Mutating a minibinder against a Sutterella UPF0033 protein

The target is a UPF0033 domain-containing protein from Sutterella, possibly just one domain of it: MSADAPGKSPEVVLDLPGLECPMPVLKAKKALSGMAPGALLEVRSTDPHSHPDLAEFCRQTGHVLLSQTTSGSGNEAVWISQIERKPE

The starting binder is a 66-residue minibinder: SLAAQRRRVENFVRLVRAEVTTAAEARALYPILMRHAREAGFAPSIQRLARRLMRRLIREQEAAEQ

A model of the two together, with the target as the first chain:
Amino acid sequence: MSADAPGKSPEVVLDLPGLECPMPVLKAKKALSGMAPGALLEVRSTDPHSHPDLAEFCRQTGHVLLSQTTSGSGNEAVWISQIERKPE
Amino acid sequence: SLAAQRRRVENFVRLVRAEVTTAAEARALYPILMRHAREAGFAPSIQRLARRLMRRLIREQEAAEQ
């Protein structure tokens, strides 16, 4: 039984270590284009700029930014964004 | 150097042009580039170049959608 999940598991997870601007946004764009409306994308990045960049991308395109969190600390921190693919 | 900064801006725009398919996507990348250029301390002339190249890209996408 999944504990306290926020409602659904991501359909797609992008693990993007070492990629810098604009690659996390472009990878997210490509993944979202292939996903059904309402499906969940999780983006994992080592670039802290991925959070504001993906937030701006969602604001302009209409995809729904559900959460942004970090896992780990220091040089090992992973910057996580959960994005719901917009309706048609 | 100015040449290195110019190359980074031009490369950013090239990558965006290859991947974006809507004006909304292009419009999202404009403030992203400008923030990175500002935070990286790019010269004002390079920031003006970035603005010009991205505005042109956005106009091309808007025209394609009309």

The site on the target spans a loop (Glu20, Cys21, Pro22), a helical stretch bearing Met23, Val25, Leu26 and Lys29, and another bearing His49, Asp53, Glu56, Phe57, Gln60 and Thr61. The binder meets it with its first two helices and the loop between them. All structures and changes in binding here are computed, not measured. Each step mutates the best design so far and is compared with it.

Step 1. Consider Ala28Val, where the binder's second helix rests on target Phe57 and Gln60. Does it raise, lower or preserve predicted binding?

Result: It lowers it. Valine touches the same pair, but the binder loses a hydrogen bond and a salt bridge to target Lys29, along with Ala24's contact with target Thr61. The branched side chain may nudge the helix out of place. Alanine stays.

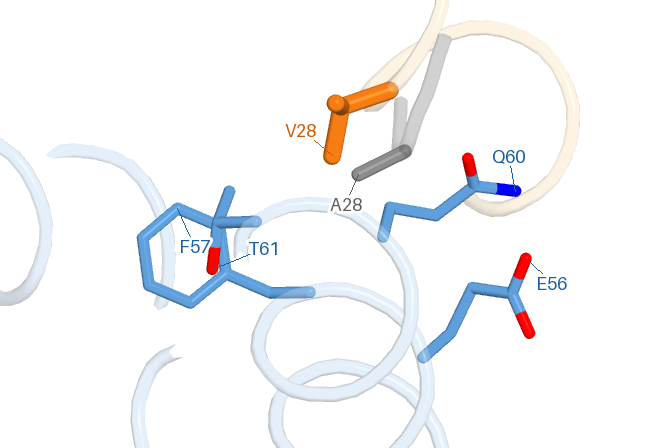
Ala28Val, with the old side chain gray, the new one orange, and target Glu56, Phe57, Gln60 and Thr61 blue. In every panel, a dashed line is a polar contact in that particular model; the description keeps to bonds found in a majority of the models.

Step 2. Binder Glu25, in the second helix, forms a salt bridge with target Lys29 and lies against that lysine, Phe57 and Thr61. Weaker or stronger: the binder with Glu25Thr?

Result: Weaker, by prediction. Threonine touches only Lys29, probably being too short to reach the others, and has no charge to pair with it. Glutamate stays.

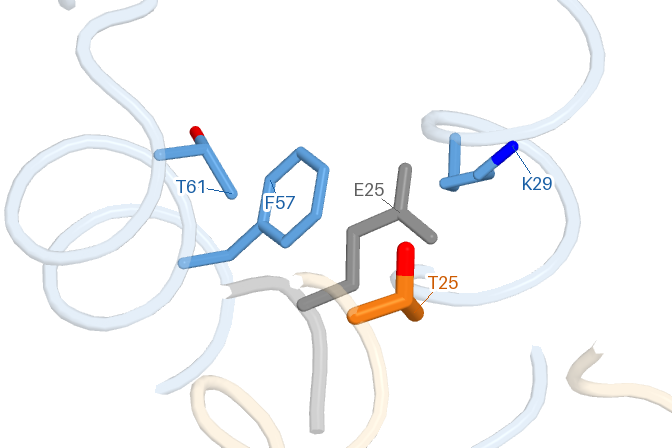
Glu25Thr beside target Lys29, Phe57 and Thr61.

Step 3. Binder Leu29, in the second helix, contacts target Val25. Does Leu29Lys make it bind better?

Result: No, predicted binding is far worse, and the binder cannot be placed reliably on the target. Burying a charge in a nonpolar patch is the likely cost. Leucine stays.

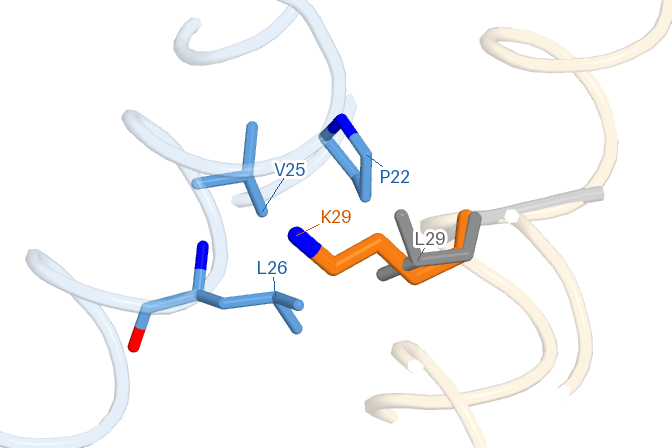
Leu29Lys, overlaid on the earlier design's pose, with target Pro22, Val25 and Leu26.

Step 4. Glu25Leu replaces the binder glutamate that spans target Lys29, Phe57 and Thr61. How does this variant stack up against the best design so far?

Result: Far behind in predicted binding. Leucine still reaches Lys29 and Phe57, but the salt bridge goes, as do the hydrogen bonds to Lys29 from binder residues 19 and 21. Both replacements suggest that this position needs its negative charge, and glutamate is retained.

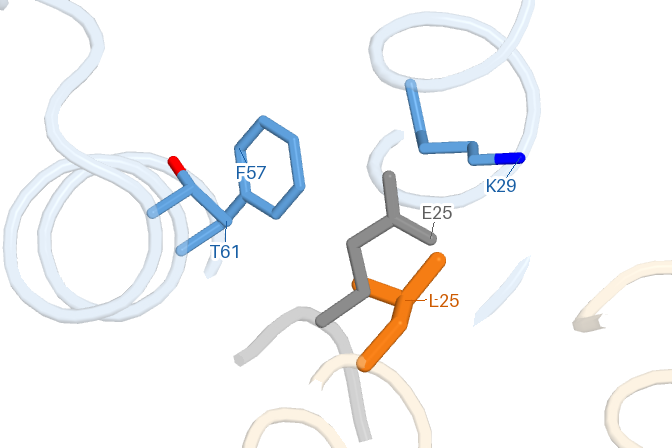
Glu25Leu with target Lys29, Phe57 and Thr61.

Step 5. In the binder's first helix, Glu19 leans on target Leu26 and makes a backbone hydrogen bond to target Lys29. Is it true that Glu19Leu would leave binding unaffected?

Result: No, binding is predicted to drop. The backbone bond holds, but leucine loses Leu26. Binder Leu15 shifts from target Pro22 to Met23 and Leu26, and binder Phe12 leaves target Cys21, suggesting a less favorable seating of the helix. The mutation is dropped.

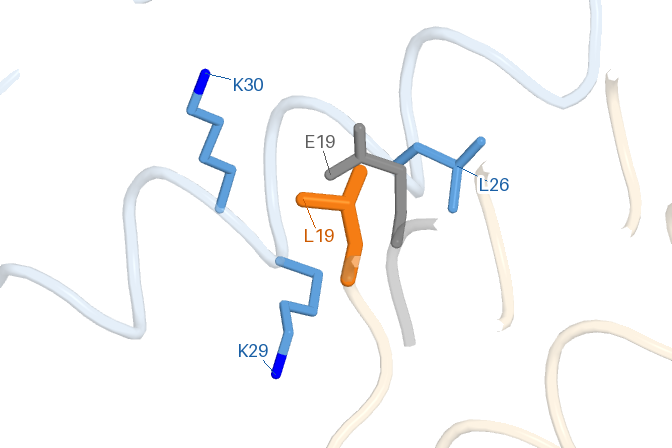
Glu19Leu near target Leu26, Lys29 and Lys30.

Step 6. Binder Phe12, in the first helix, covers target Cys21 and Pro22. Does binding survive Phe12Ser intact?

Result: Yes, and it is predicted to improve. Serine only grazes Pro22, while binder Val16 now settles against that proline. The bulky ring may have been holding the helix off the target's loop. Ser12 is carried forward.

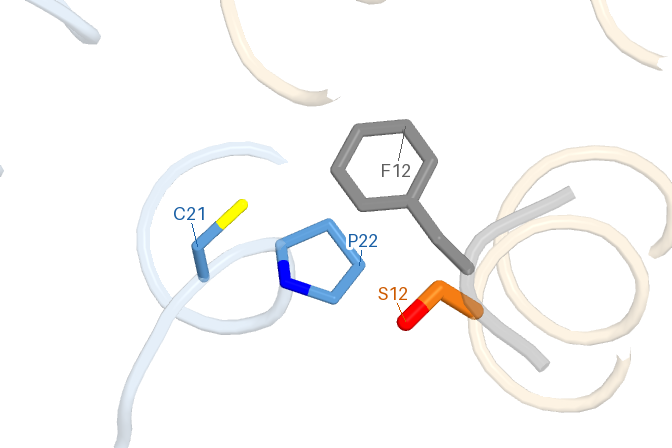
Phe12Ser beside target Cys21 and Pro22.

Step 7. Consider Ile32His, in the binder's second helix, where isoleucine lies against target Asp53. Does it raise, lower or preserve binding?

Result: It lowers predicted binding sharply, leaving no trustworthy bound arrangement from which to read contacts. A rigid, polar ring may fit poorly in a space suited to an aliphatic side chain. Isoleucine stays.

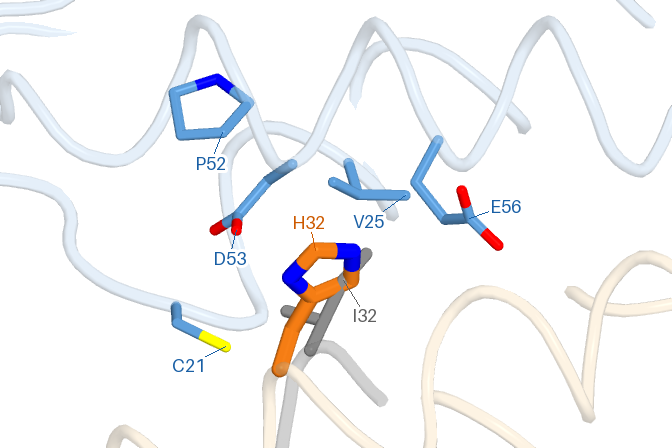
Ile32His among target Cys21, Val25, Pro52, Asp53 and Glu56.

Step 8. Binder Ala28 faces target Phe57 and Gln60. Weaker or stronger: the binder with Ala28Leu?

Result: Much weaker, as modelled. Leucine keeps both neighbors, and binder His36 gains contact with target His49, but hydrogen bonds vanish from binder Thr21 to target Lys29 and from binder Glu39 to His49. As with valine, extra bulk seems to disturb a close fit. Alanine remains.

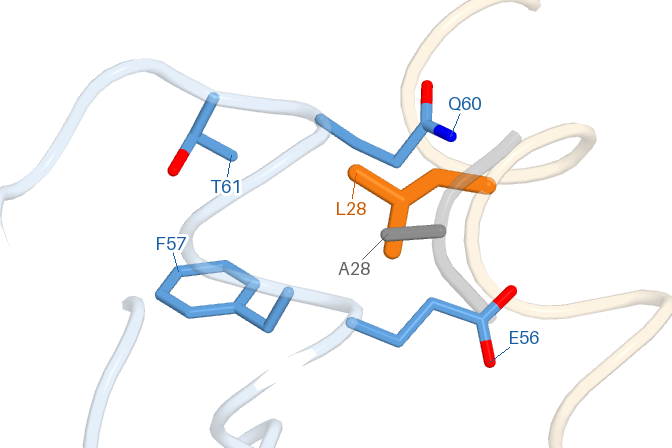
Ala28Leu with target Glu56, Phe57, Gln60 and Thr61.

Step 9. Leu29Phe puts an aromatic ring where the binder's leucine meets target Val25. Does it make the binder bind better?

Result: Yes, predicted binding goes up. Phenylalanine reaches target Pro22, Val25, Leu26 and Phe57. Filling this nonpolar pocket apparently outweighs the loss of binder Thr21's hydrogen bond to target Lys29, and the same lining would explain why lysine fares badly here. Phe29 is kept.

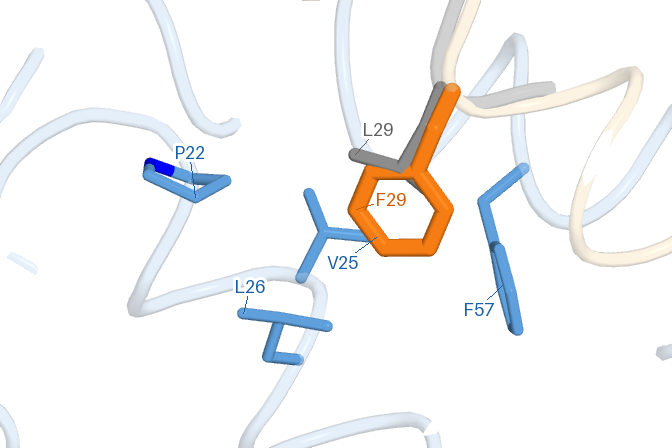
Leu29Phe among target Pro22, Val25, Leu26 and Phe57.

Step 10. Binder Ala24, early in the second helix, now only brushes target Gln60 and Thr61. How does Ala24Ser compare with the best design so far?

Result: Roughly level in predicted binding. Serine makes the same glancing contacts, and its hydroxyl seems to find no partner. Alanine stays.

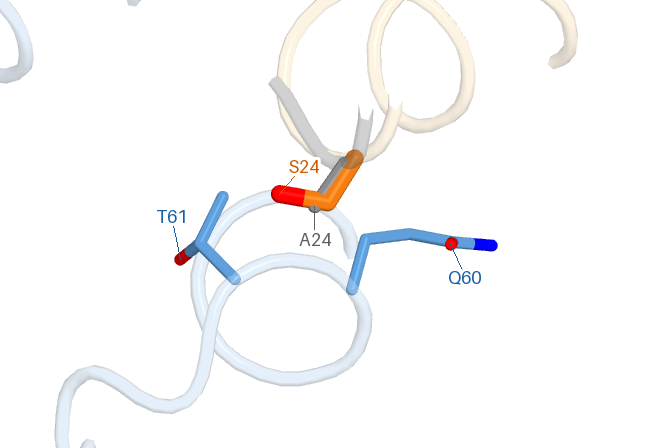
Ala24Ser near target Gln60 and Thr61.

Step 11. Binder Glu19 now lies along target Leu26 and Lys30, with its backbone still bonded to target Lys29. Would Glu19Gly leave binding unaffected?

Result: No, computed binding rises. Glycine keeps the backbone bond, binder Leu15 gains target Pro22 and Met23, and binder Thr21 regains its bond to Lys29, although binder Ile32, Leu33 and Arg35 each give up a contact. Given leucine's poorer showing, a sizable side chain here may simply get in the way. Gly19 is carried forward.

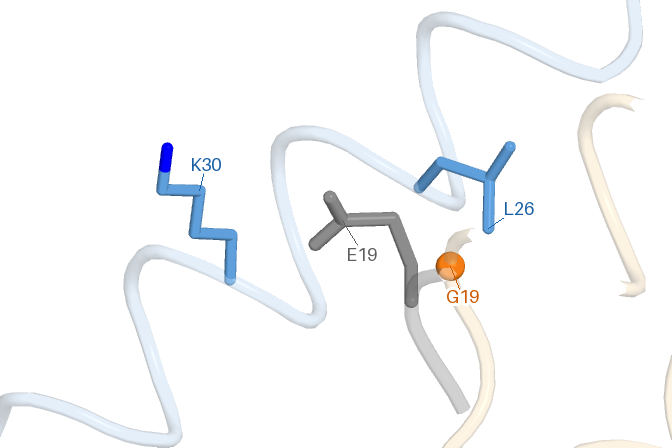
Glu19Gly beside target Leu26 and Lys30.

Step 12. Binder Pro31 sits within the second helix, touching target Glu56. Does binding survive Pro31Asn intact?

Result: Yes, and the prediction improves. Asparagine keeps the contact and adds a hydrogen bond to Glu56. Binder Ala24 and Ile32 close onto target Thr61 and Val25, while polar links from binder Arg8 to target Glu20 and binder Glu39 to target His49 lapse. The gain could come from the new bond or from freeing the helix of proline. Asn31 is kept.

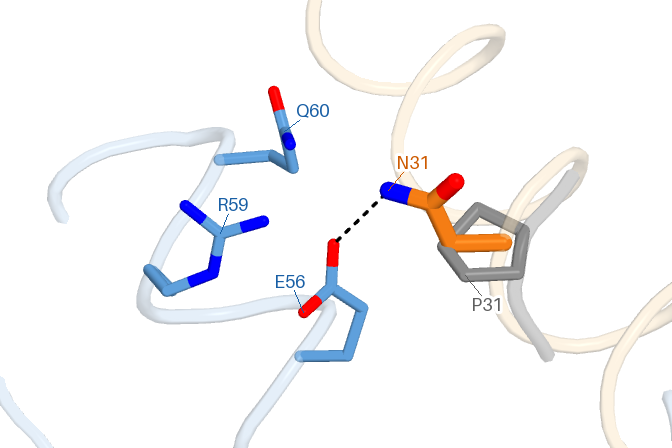
Pro31Asn with target Glu56, Arg59 and Gln60.

Step 13. Consider Arg8Asn, in the binder's first helix, where arginine just skims target Glu20 and Cys21. Does it raise, lower or preserve binding?

Result: It roughly preserves predicted binding. Asparagine makes no lasting contact with the target, suggesting that this edge position contributes little. Arginine stays.

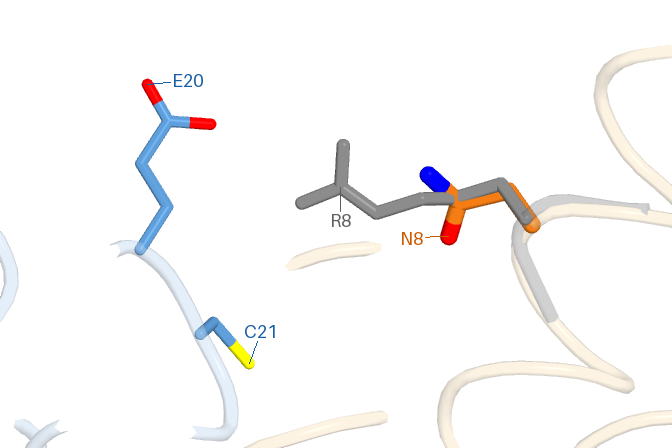
Arg8Asn near target Glu20 and Cys21.

Step 14. Binder Asn31 touches target Glu56 and hydrogen-bonds to it. Weaker or stronger: the binder with Asn31Tyr?

Result: Neither, as the prediction is about the same. Tyrosine lies against target Glu56 and Gln60 without the hydrogen bond, and binder Arg8 recovers its salt bridge to target Glu20. These contacts may compensate, or removing proline may have been what mattered all along. Asparagine remains.

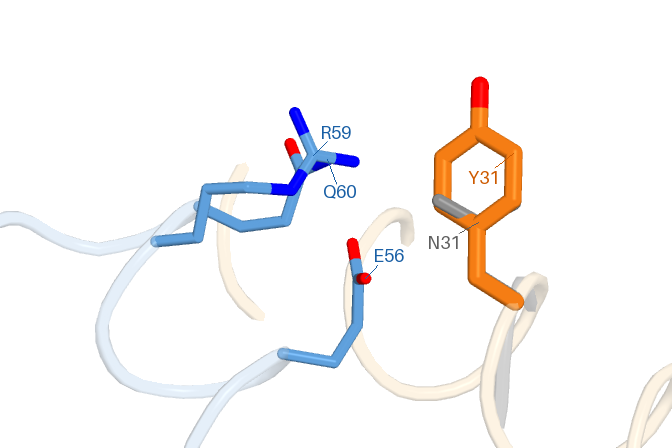
Asn31Tyr beside target Glu56, Arg59 and Gln60.

Step 15. Binder Arg35, in the second helix, rests on target Pro52 and forms a salt bridge with target Asp53. Does Arg35Asn improve binding?

Result: No, predicted binding stays about the same. Asparagine has no consistent target contact, but binder Glu39 regains its hydrogen bond to target His49. That may offset the loss, or the salt bridge may be worth little. Arginine stays.

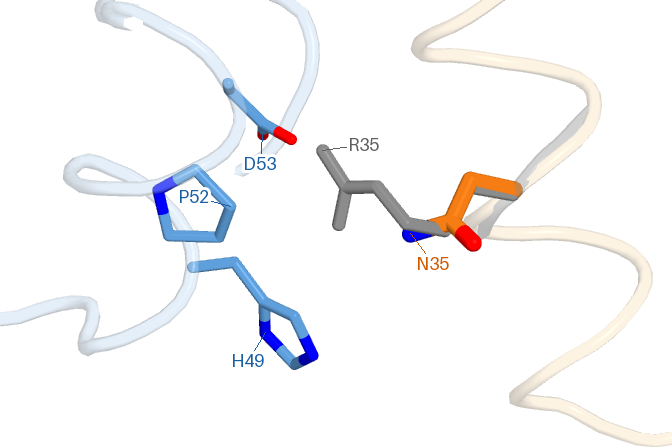
Arg35Asn with target His49, Pro52 and Asp53.

Step 16. Binder His36, in the second helix, nestles against target Cys21, His49 and Asp53, hydrogen-bonding to the aspartate. How does His36Glu stack up against the best design so far?

Result: Roughly level, by prediction. Glutamate still touches Cys21 and His49, but loses the hydrogen bond and brings its negative charge near target Asp47 and Asp53. Binder Ala24 also slips off target Thr61. The contacts do not explain why this is tolerated. Histidine stays.

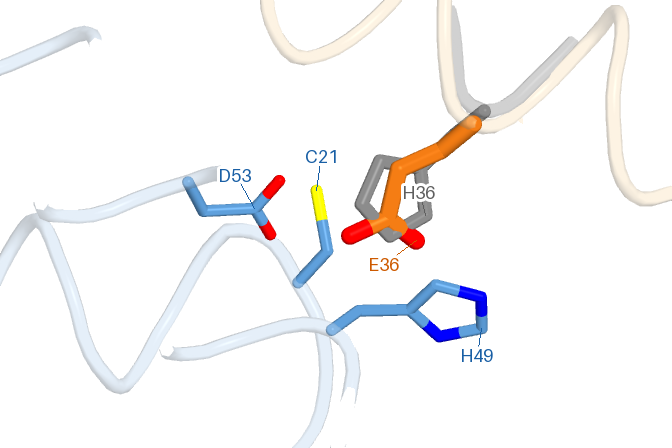
His36Glu among target Cys21, His49 and Asp53.

The best design overall combines Phe12Ser, Glu19Gly, Leu29Phe and Pro31Asn, and is predicted to bind far better than the start, with a confidently modelled interface: SLAAQRRRVENSVRLVRAGVTTAAEARAFYNILMRHAREAGFAPSIQRLARRLMRRLIREQEAAEQ

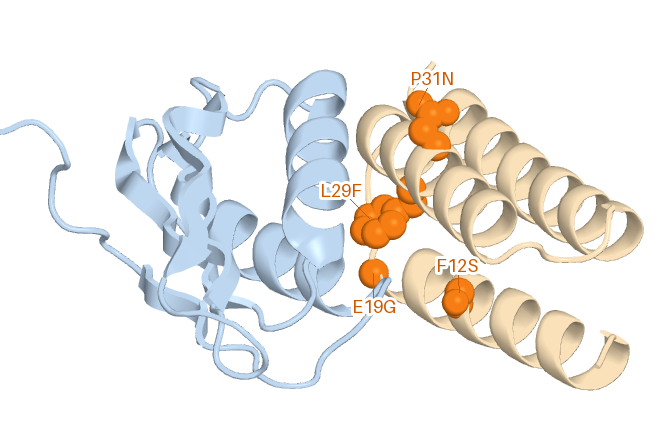
The whole final complex, with the target pale blue, the binder pale orange and the side chains that differ from the start as orange spheres.

What does this target want from a binder? The predictions favor a nonpolar center, with phenylalanine at binder position 29 filling the pocket of target Pro22, Val25, Leu26 and Phe57, isoleucine at 32 beside it, and a small alanine at 28. They also favor polar partners for target Lys29: binder Glu25, supported by Thr21 and the backbone at 19. Small residues at binder positions 12 and 19 appear to let Leu15 and Val16 settle around target Pro22, and either asparagine or tyrosine serves in place of proline at 31.

The replacements tried at binder positions 8, 24, 35 and 36 make little predicted difference. The predictions argue against lysine at 29, histidine at 32, added bulk at 28, leucine at 19 and giving up the glutamate at 25.